The target is a bacterial ParE-like toxin domain-containing protein.

Target sequence: MRHFASPSYWECYERLPENIRNIANKNFKLLKTNPSLPSLHLKKVKRYYSVRIGMKYRALGIGIKEGILWFWIGTHSEYDKIISQIG

Starting antibody Fv, with heavy (HC) and light (LC) chains each numbered sequentially: VH: EVQLVESGGGLVQPGGSLRLSCVASGFTFSSYSMNWVRQAPGKGLEWLSYIYPSGIQKYYADSVKGRFTISRDNAKNSMYLQMNSLRAEDTAVYYCVRVRTGIVRGLIDWVFESWGQGTLVTVSS VL: DIVMTQSPLSLPVTPGEPASISCRSSQSLLIVGLNKLDWYLQKPGQSPQLLIYLASNRASGVPDRFSGSGSGTDFTLKISRVEAEDVGVYYCMQNFEGFTFGQGTRLEIK

Structure prediction before any mutation:
């Protein structure tokens, strides 16, 4: 399973606190090497994937031909708003 | 009035280098992502590079990765494209583009909203 | 890599008649209900200008005779009544992953 990050992911990432960016980097590395780790909480709903980034943050990905394209990272409350719009 | 003025184009030999500049006015330059887009004579548009407002995050098309470097100086309202190891296929008009960034349904969206007049680069021996 | 394919590449039109331009992507551009597809017009001797963003939204100052539609992989730009000022090259562009332009459609008055 290949993992990619889009320009939109990195724009969201740039707005994160430094400690959260560090956790995101660690989790992205773990996704590539050990995606089953319980602390990642990797979930799939239809084409969409989510992982936890610390206690209060989430990242969103979408399935593409080549693997998973991660397109967003932000707070849990922002995540809830986005996920409620996925049909 | 938004204005983007490119400069630094000209004639250069293959393998040479050239630095393009884009001077912005009429908006808060430091708040906008910026692009370089080119158009070979008689051809279509090709996106080349993207730089975020901070100047830290940068992206390149595969065709120019490793040869071109985008940068910005927010104090001077300017964006730059350093072009090295130039090839004949780099001959084109180069456009400076202001990117409008929005949040739509919680997601980032970008449009290439304002374009400069372009500067011509000719790579020929 | 996402490939964007436009048709037709050349579109001669009688003034006052409708025009339709097709854009197809090699993969779906739909994400969270958004189609990451824009349309640009480059008039003769000018820089490109934004017409439509997110498949169907007109940019500021664009006349309502222009409309965009489609979803996923197939998109259409329509001009309900072509005017002389509409002459130029029309480009679709995807912004789902990176940025890729179609090859362009040249609209001309016949």
């Amino acid at each position: 399973m290949r993992h990619f990050a889009s320009p939109s992911y990195w724009e969201c990432y740039e707005r994160l606190p430094e400690n959260i960016r560090n956790i995101a980097n660690k989790n992205f590395k773990l996704l590539k090497t050990n995606p089953s780790l319980p602390s990642l909480h990797l979930k799939k709903v239809k084409r969409y994937y989510s992982v936890r980034i610390g206690m209060k943050y989430r990242a969103l990905g979408i399935g593409i031909k080549e693997g998973i394209l991660w397109f967003w990272i932000g707070t849990h409350s922002e995540y809830d708003k986005i996920i409620s719009q996925i049909g | 009035e938004v204005q983007l003025v490119e400069s630094g184009g000209g004639l250069v030999q293959p393998g040479g280098s050239l630095r393009l500049s884009c001077v912005a006015s009429g908006f808060t330059f430091s708040s906008y992502s910026m692009n370089w887009v080119r158009q070979a004579p008689g051809k279509g548009l090709e996106w080349l590079s993207y730089i975020y407002p901070s100047g830290i995050q940068k992206y390149y098309a595969d065709s120019v990765k490793g040869r071109f470097t985008i940068s910005r100086d927010n104090a001077k309202n300017s964006m730059y494209l350093q072009m090295n190891s130039l090839r004949a296929e780099d001959t084109a008009v180069y456009y400076c583009v202001r990117v409008r960034t929005g949040i739509v349904r919680g997601l980032i969206d970008w449009v290439f909203e304002s374009w400069g007049q372009g500067t011509l680069v000719t790579v020929s021996s | 890599d996402i490939v964007m394919t436009q048709s037709p590449l050349s579109l001669p039109v009688t003034p006052g008649e409708p025009a339709s331009i097709s854009c197809r992507s090699s993969q779906s551009l739909l994400i969270v209900g958004l189609n990451k597809l824009d349309w640009y017009l480059q008039k003769p001797g000018q820089s490109p200008q934004l017409l439509i963003y997110l498949a169907s939204n007109r940019a500021s100052g664009v006349p309502d005779r222009f409309s965009g539609s489609g979803s996923g992989t197939d998109f259409t730009l329509k001009i309900s009544r072509v005017e002389a000022e509409d002459v130029g090259v029309y480009y679709c562009m995807q912004n789902f992953e990176g940025f890729t332009f179609g090859q362009g459609t040249r609209l001309e008055i016949k």

The structures and binding effects described here, however plausible, are computed predictions rather than measurements.

## Candidate 1

LC Phe96Arg, in CDR-L3, is predicted to make the binder far less sticky toward the target. Phenylalanine rests against target Ile64 and Leu69, whereas the arginine variant cannot be placed reliably. A charge is probably unwelcome on this nonpolar patch. The starting design remains the parent.

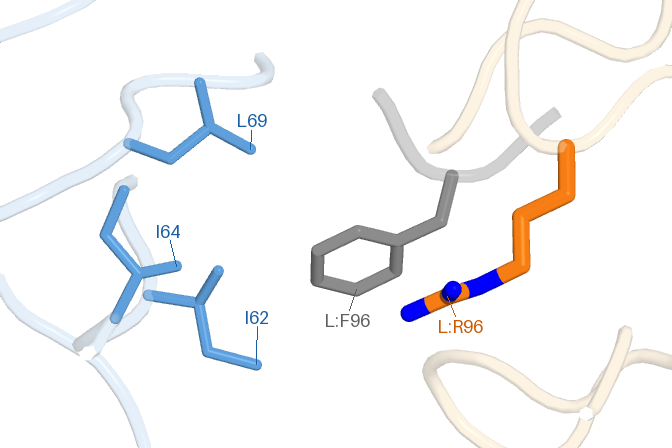
LC Phe96Arg, with the old side chain gray, the new one orange, and target Ile62, Ile64 and Leu69 blue. Here and below, any dashes link polar atoms that lie close in one sampled model; a bond that most other predictions lack is treated as absent in the text.

## Candidate 2

With HC Thr101Leu + LC Val32Ile in place, predicted binding rises. In CDR-H3, leucine lies against target Glu11, which threonine only grazes. In CDR-L1, isoleucine keeps valine's backbone hydrogen bond to target Tyr48 and its packing with Tyr48, Phe71, Ile82 and Ile86.

Some packing elsewhere is lost, and LC Glu97 nears the like-charged target Glu66. The larger aliphatic side chains may fill the interface better, though neither can be credited alone. Both enter the new parent.

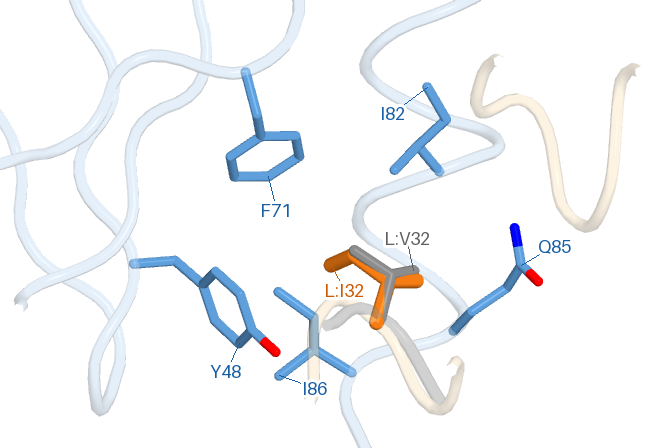
LC Val32Ile among target Tyr48, Phe71, Ile82 and Ile86.

## Candidate 3

The modelled grip of the HC Tyr50Leu variant neither tightens nor loosens. This CDR-H2 tyrosine has no consistent target contact in the parent, and leucine only brushes target Pro7. HC Tyr52 and Tyr59 gain packing against that proline without evident benefit. Tyrosine stays.

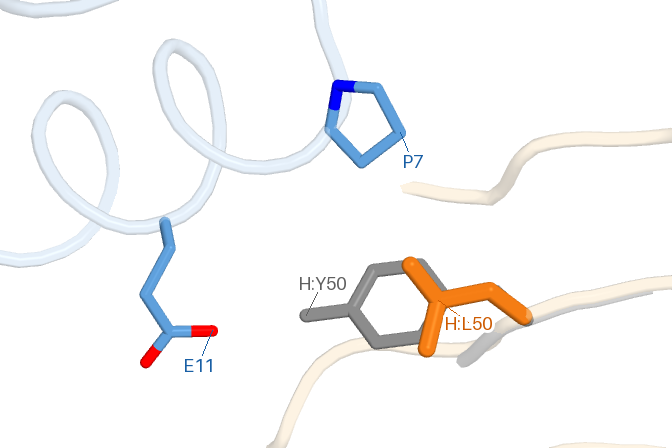
HC Tyr50Leu near target Pro7 and Glu11.

## Candidate 4

HC Tyr50Arg + LC Leu30Tyr renders the binder less sticky in the prediction. HC position 50 still lacks a stable partner. In CDR-L1, leucine skims target Arg47, Tyr48 and Ile62, and tyrosine skims only Arg47 and Ile62. These marginal contacts neither explain the decline nor assign it to one replacement. Both are dropped.

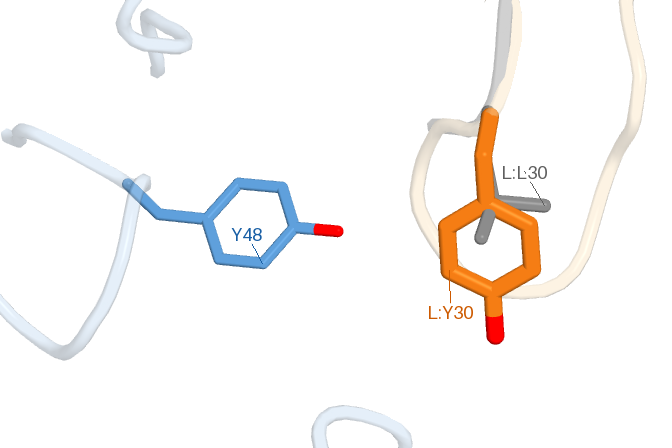
LC Leu30Tyr beside target Tyr48.

## Candidate 5

With HC Tyr52Phe in CDR-H2, computed binding stays level. Both rings lie against Glu11 and Glu14 on a target helix. Phenylalanine adds target Trp10, while HC Ile108 loses target Ser8. The hydroxyl appears dispensable, and the parent is unchanged.

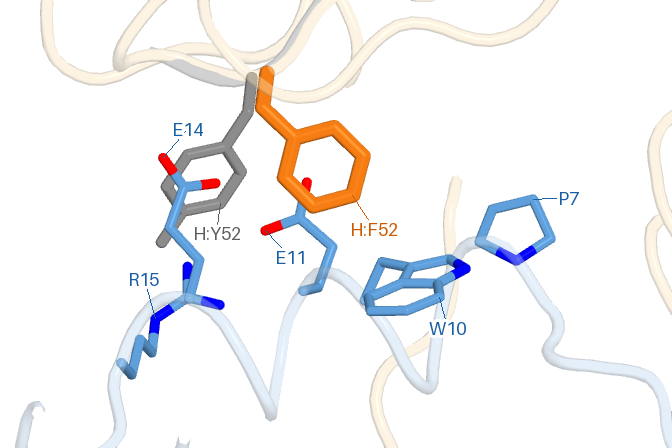
HC Tyr52Phe against target Trp10, Glu11 and Glu14.

## Candidate 6

The predicted grip of the HC Gly106Leu variant is about the parent's. Glycine, in CDR-H3, hardly reaches target Trp72 and Ile82, while leucine settles against Lys81 and Ile82. HC Arg105 loses a hydrogen bond to target Gln85, perhaps cancelling the gain. Glycine is retained.

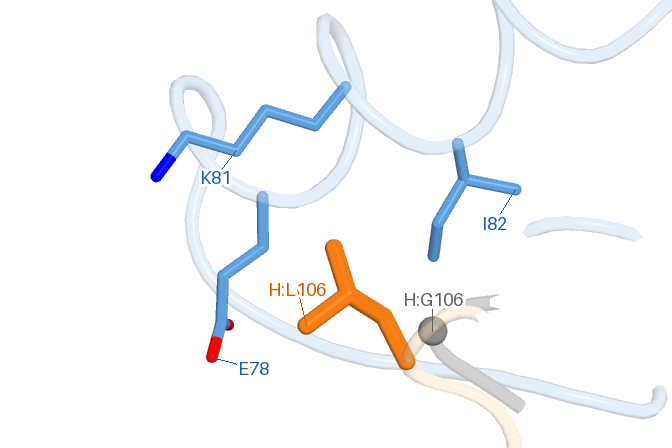
HC Gly106Leu near target Glu78, Lys81 and Ile82.

## Candidate 7

HC Gln57Thr, in CDR-H2, is expected to make the binder stickier. Glutamine both packs against and hydrogen-bonds to target Glu14. Threonine preserves the bond but packs against target Trp10 instead. Its hydroxyl and methyl groups plausibly suit this pairing of a carboxylate and an aromatic ring. This candidate becomes the parent.

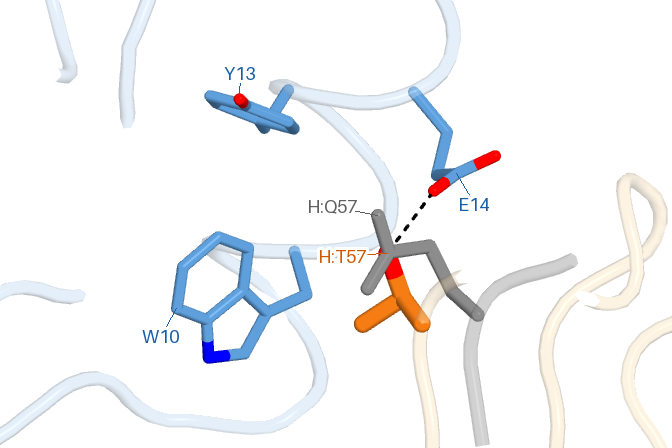
HC Gln57Thr beside target Trp10, Tyr13 and Glu14.

## Candidate 8

With LC Glu97Asn in CDR-L3, modelled binding holds steady. Asparagine keeps the contact with target Leu69 and removes a negative charge near target Glu66, but the backbone hydrogen bond from LC Asp1 to that glutamate disappears. Any relief of repulsion seems small or offset. The parent stands.

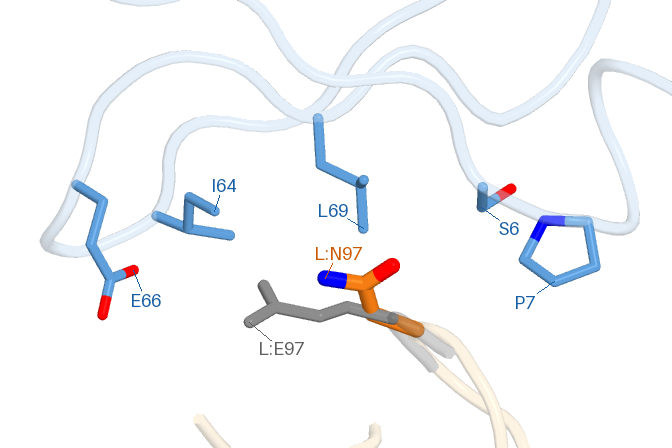
LC Glu97Asn near target Glu66 and Leu69.

## Candidate 9

The computed grip of the HC Leu107Arg variant loosens sharply. This CDR-H3 leucine nestles against target Phe71, Trp72 and Ile82. Arginine keeps only Ile82 and hydrogen-bonds to target Gln85, which loses its bond to the HC Arg105 backbone. A polar contact apparently cannot repay the lost packing on two aromatic rings. Leucine stays.

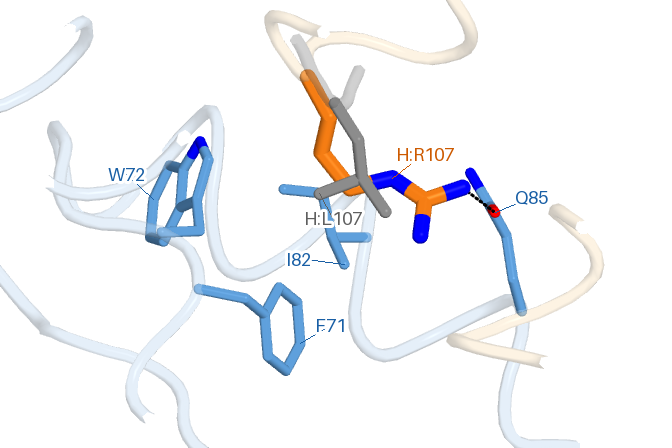
HC Leu107Arg among target Phe71, Trp72, Ile82 and Gln85.

## Candidate 10

HC Leu107Ile leaves the binder no more or less sticky in the prediction. Isoleucine retains all three of leucine's partners, suggesting that aliphatic character matters more than branching. LC Ile31 gains target Ile62, while HC Arg105 loses a hydrogen bond to target Gln85. The parent is kept.

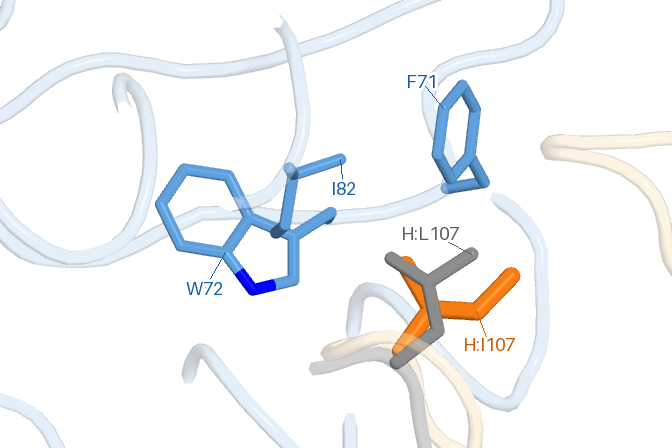
HC Leu107Ile against target Phe71, Trp72 and Ile82.

## Candidate 11

With LC Phe96Trp in place, predicted binding falls steeply. Both rings contact target Ile62, Ile64 and Leu69, but other interactions disappear: HC Ile108 packing with target Ser8, the HC Trp110 hydrogen bond to target Glu11, and the LC Asp1 backbone bond to target Glu66. The bulkier indole may shift how the antibody sits. Phenylalanine stays.

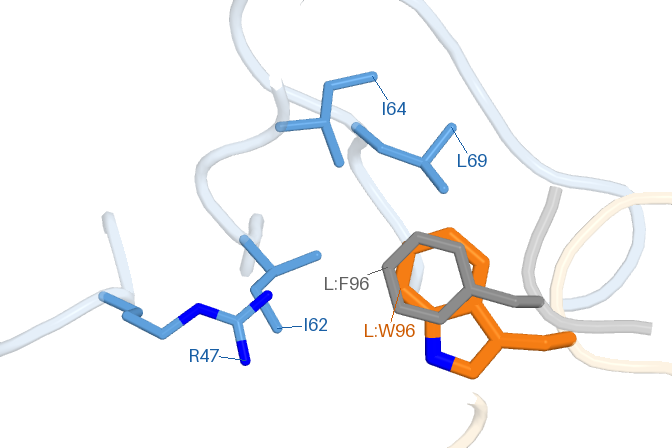
LC Phe96Trp against target Ile62, Ile64 and Leu69.

## Candidate 12

The modelled grip of the HC Trp110Ile variant tightens. Tryptophan, in CDR-H3, covers target Pro7 and Glu11 and hydrogen-bonds to the latter. Isoleucine covers both plus Ser8, and HC Tyr50 now bonds to target Glu11. Although a few contacts elsewhere lapse, the smaller side chain may fit this helix better while a neighbour satisfies the carboxylate. This is the new parent.

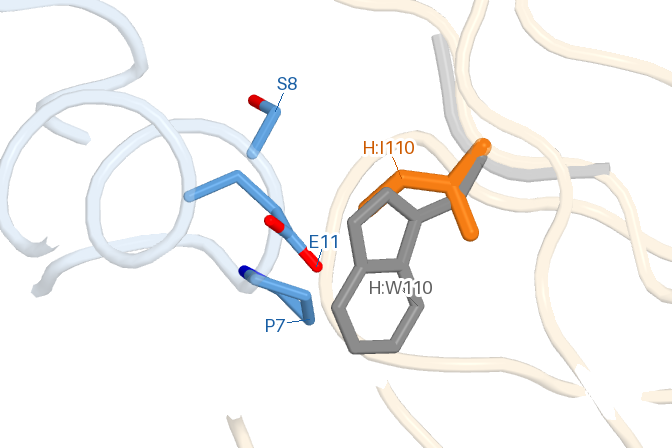
HC Trp110Ile beside target Pro7, Ser8 and Glu11.

## Candidate 13

HC Leu107Ile, on the updated parent, leaves predicted stickiness about the same. Packing with target Phe71, Trp72 and Ile82 again survives, consistent with a site that accepts either isomer. HC Ile108 regains target Ser8, and HC Arg105 loses a hydrogen bond to target Gln85. Leucine is retained.

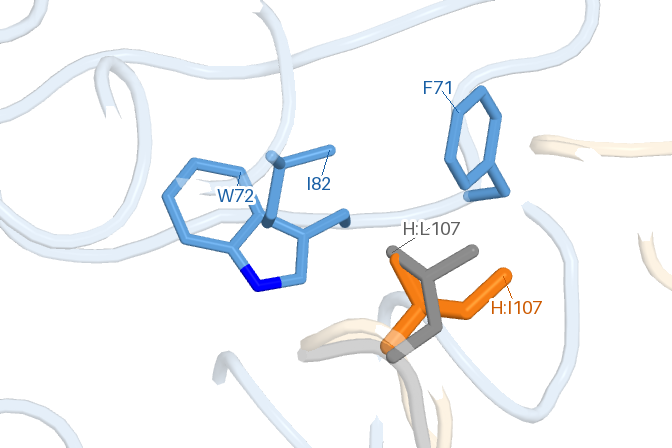
HC Leu107Ile amid target Phe71, Trp72 and Ile82.

## Candidate 14

With LC Gln27His in CDR-L1, computed binding stays level. Glutamine grazes the target loop at Ile64, Lys65 and Glu66, and histidine grazes Arg47 and Ile64. The position seems too peripheral for this exchange to matter. The parent carries on.

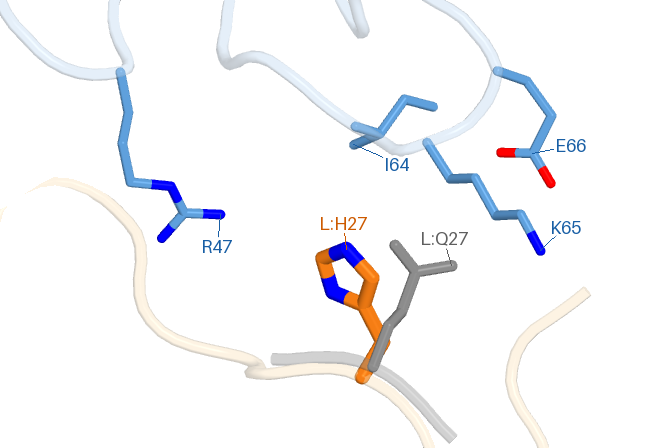
LC Gln27His near target Arg47, Ile64, Lys65 and Glu66.

## Candidate 15

The expected grip of the LC Phe96Leu variant is essentially unchanged. Leucine keeps target Leu69 but gives up Ile62 and Ile64. New hydrogen bonds may compensate, linking LC Gln27 to the target Lys65 backbone, and both LC Gln27 and the LC Asp1 backbone to target Glu66. Phenylalanine remains.

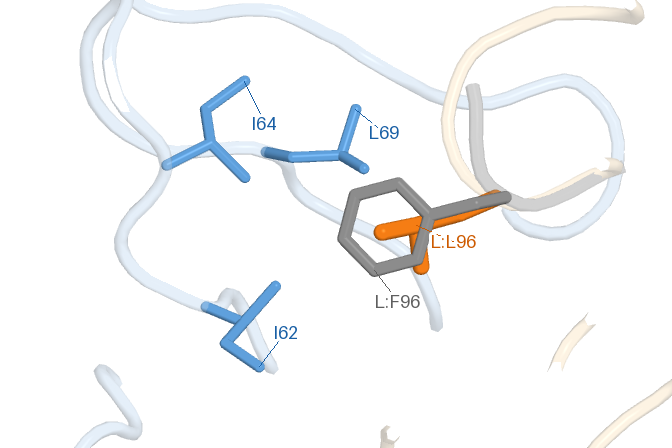
LC Phe96Leu beside target Ile62, Ile64 and Leu69.

## Candidate 16

HC Arg105Ala, in CDR-H3, makes the modelled binder neither more nor less sticky. Alanine gives up arginine's packing and side-chain hydrogen bond with target Gln85, but the backbone bond persists. The long side chain therefore appears to add little. The replacement is not carried forward.

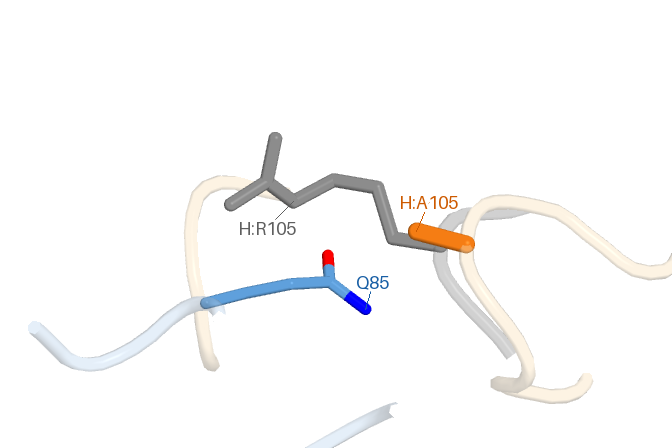
HC Arg105Ala next to target Gln85.

## Candidate 17

With HC Ile110Tyr in place, predicted binding falls. Both residues contact target Pro7, Ser8 and Glu11, so the partners alone do not explain it. Since tryptophan also trails isoleucine, this spot probably prefers a compact aliphatic group to a large ring. Isoleucine stays.

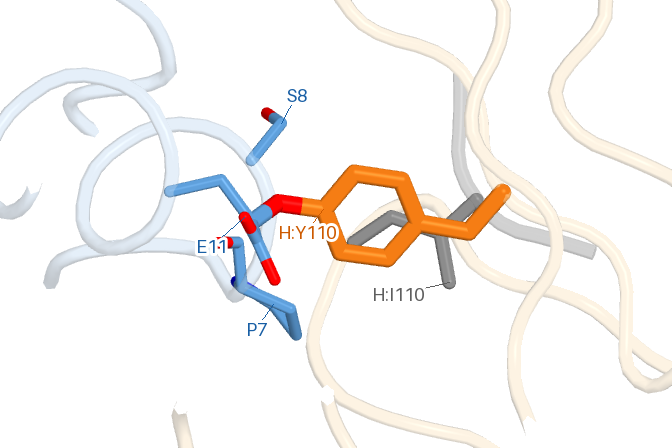
HC Ile110Tyr against target Pro7, Ser8 and Glu11.

## Final design

Candidate 12 is the best overall and is predicted to bind far better than the start, with a confidently modelled interface. It carries HC Gln57Thr + HC Thr101Leu + HC Trp110Ile + LC Val32Ile.

Final sequence: VH: EVQLVESGGGLVQPGGSLRLSCVASGFTFSSYSMNWVRQAPGKGLEWLSYIYPSGITKYYADSVKGRFTISRDNAKNSMYLQMNSLRAEDTAVYYCVRVRLGIVRGLIDIVFESWGQGTLVTVSS VL: DIVMTQSPLSLPVTPGEPASISCRSSQSLLIIGLNKLDWYLQKPGQSPQLLIYLASNRASGVPDRFSGSGSGTDFTLKISRVEAEDVGVYYCMQNFEGFTFGQGTRLEIK

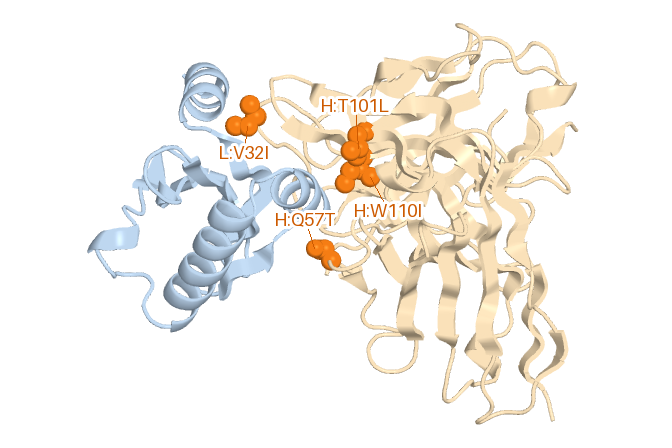
The final complex, with the target pale blue, the binder pale orange and side chains that differ from the start as orange spheres.

## What the target wants

The predictions favor moderately sized nonpolar side chains on the target's hydrophobic surface. HC position 107 takes leucine or isoleucine against target Phe71, Trp72 and Ile82, with LC Ile32 alongside on target Tyr48 and Ile86. LC position 96 takes phenylalanine or leucine near target Leu69.

Along the target helix from Pro7 to Glu14, they favor aliphatic packing combined with neutral hydrogen-bond donors: HC Ile110 against the helix, HC Thr57 bridging target Trp10 and Glu14, and tyrosine or phenylalanine at HC position 52. HC Leu101 also packs here, though its benefit is seen only together with LC Ile32.

They disfavor arginine at HC 107 or LC 96, tryptophan at LC 96, and large aromatics at HC 110. The replacements tried at HC 105 and 106 and LC 27 and 97 make little predicted difference.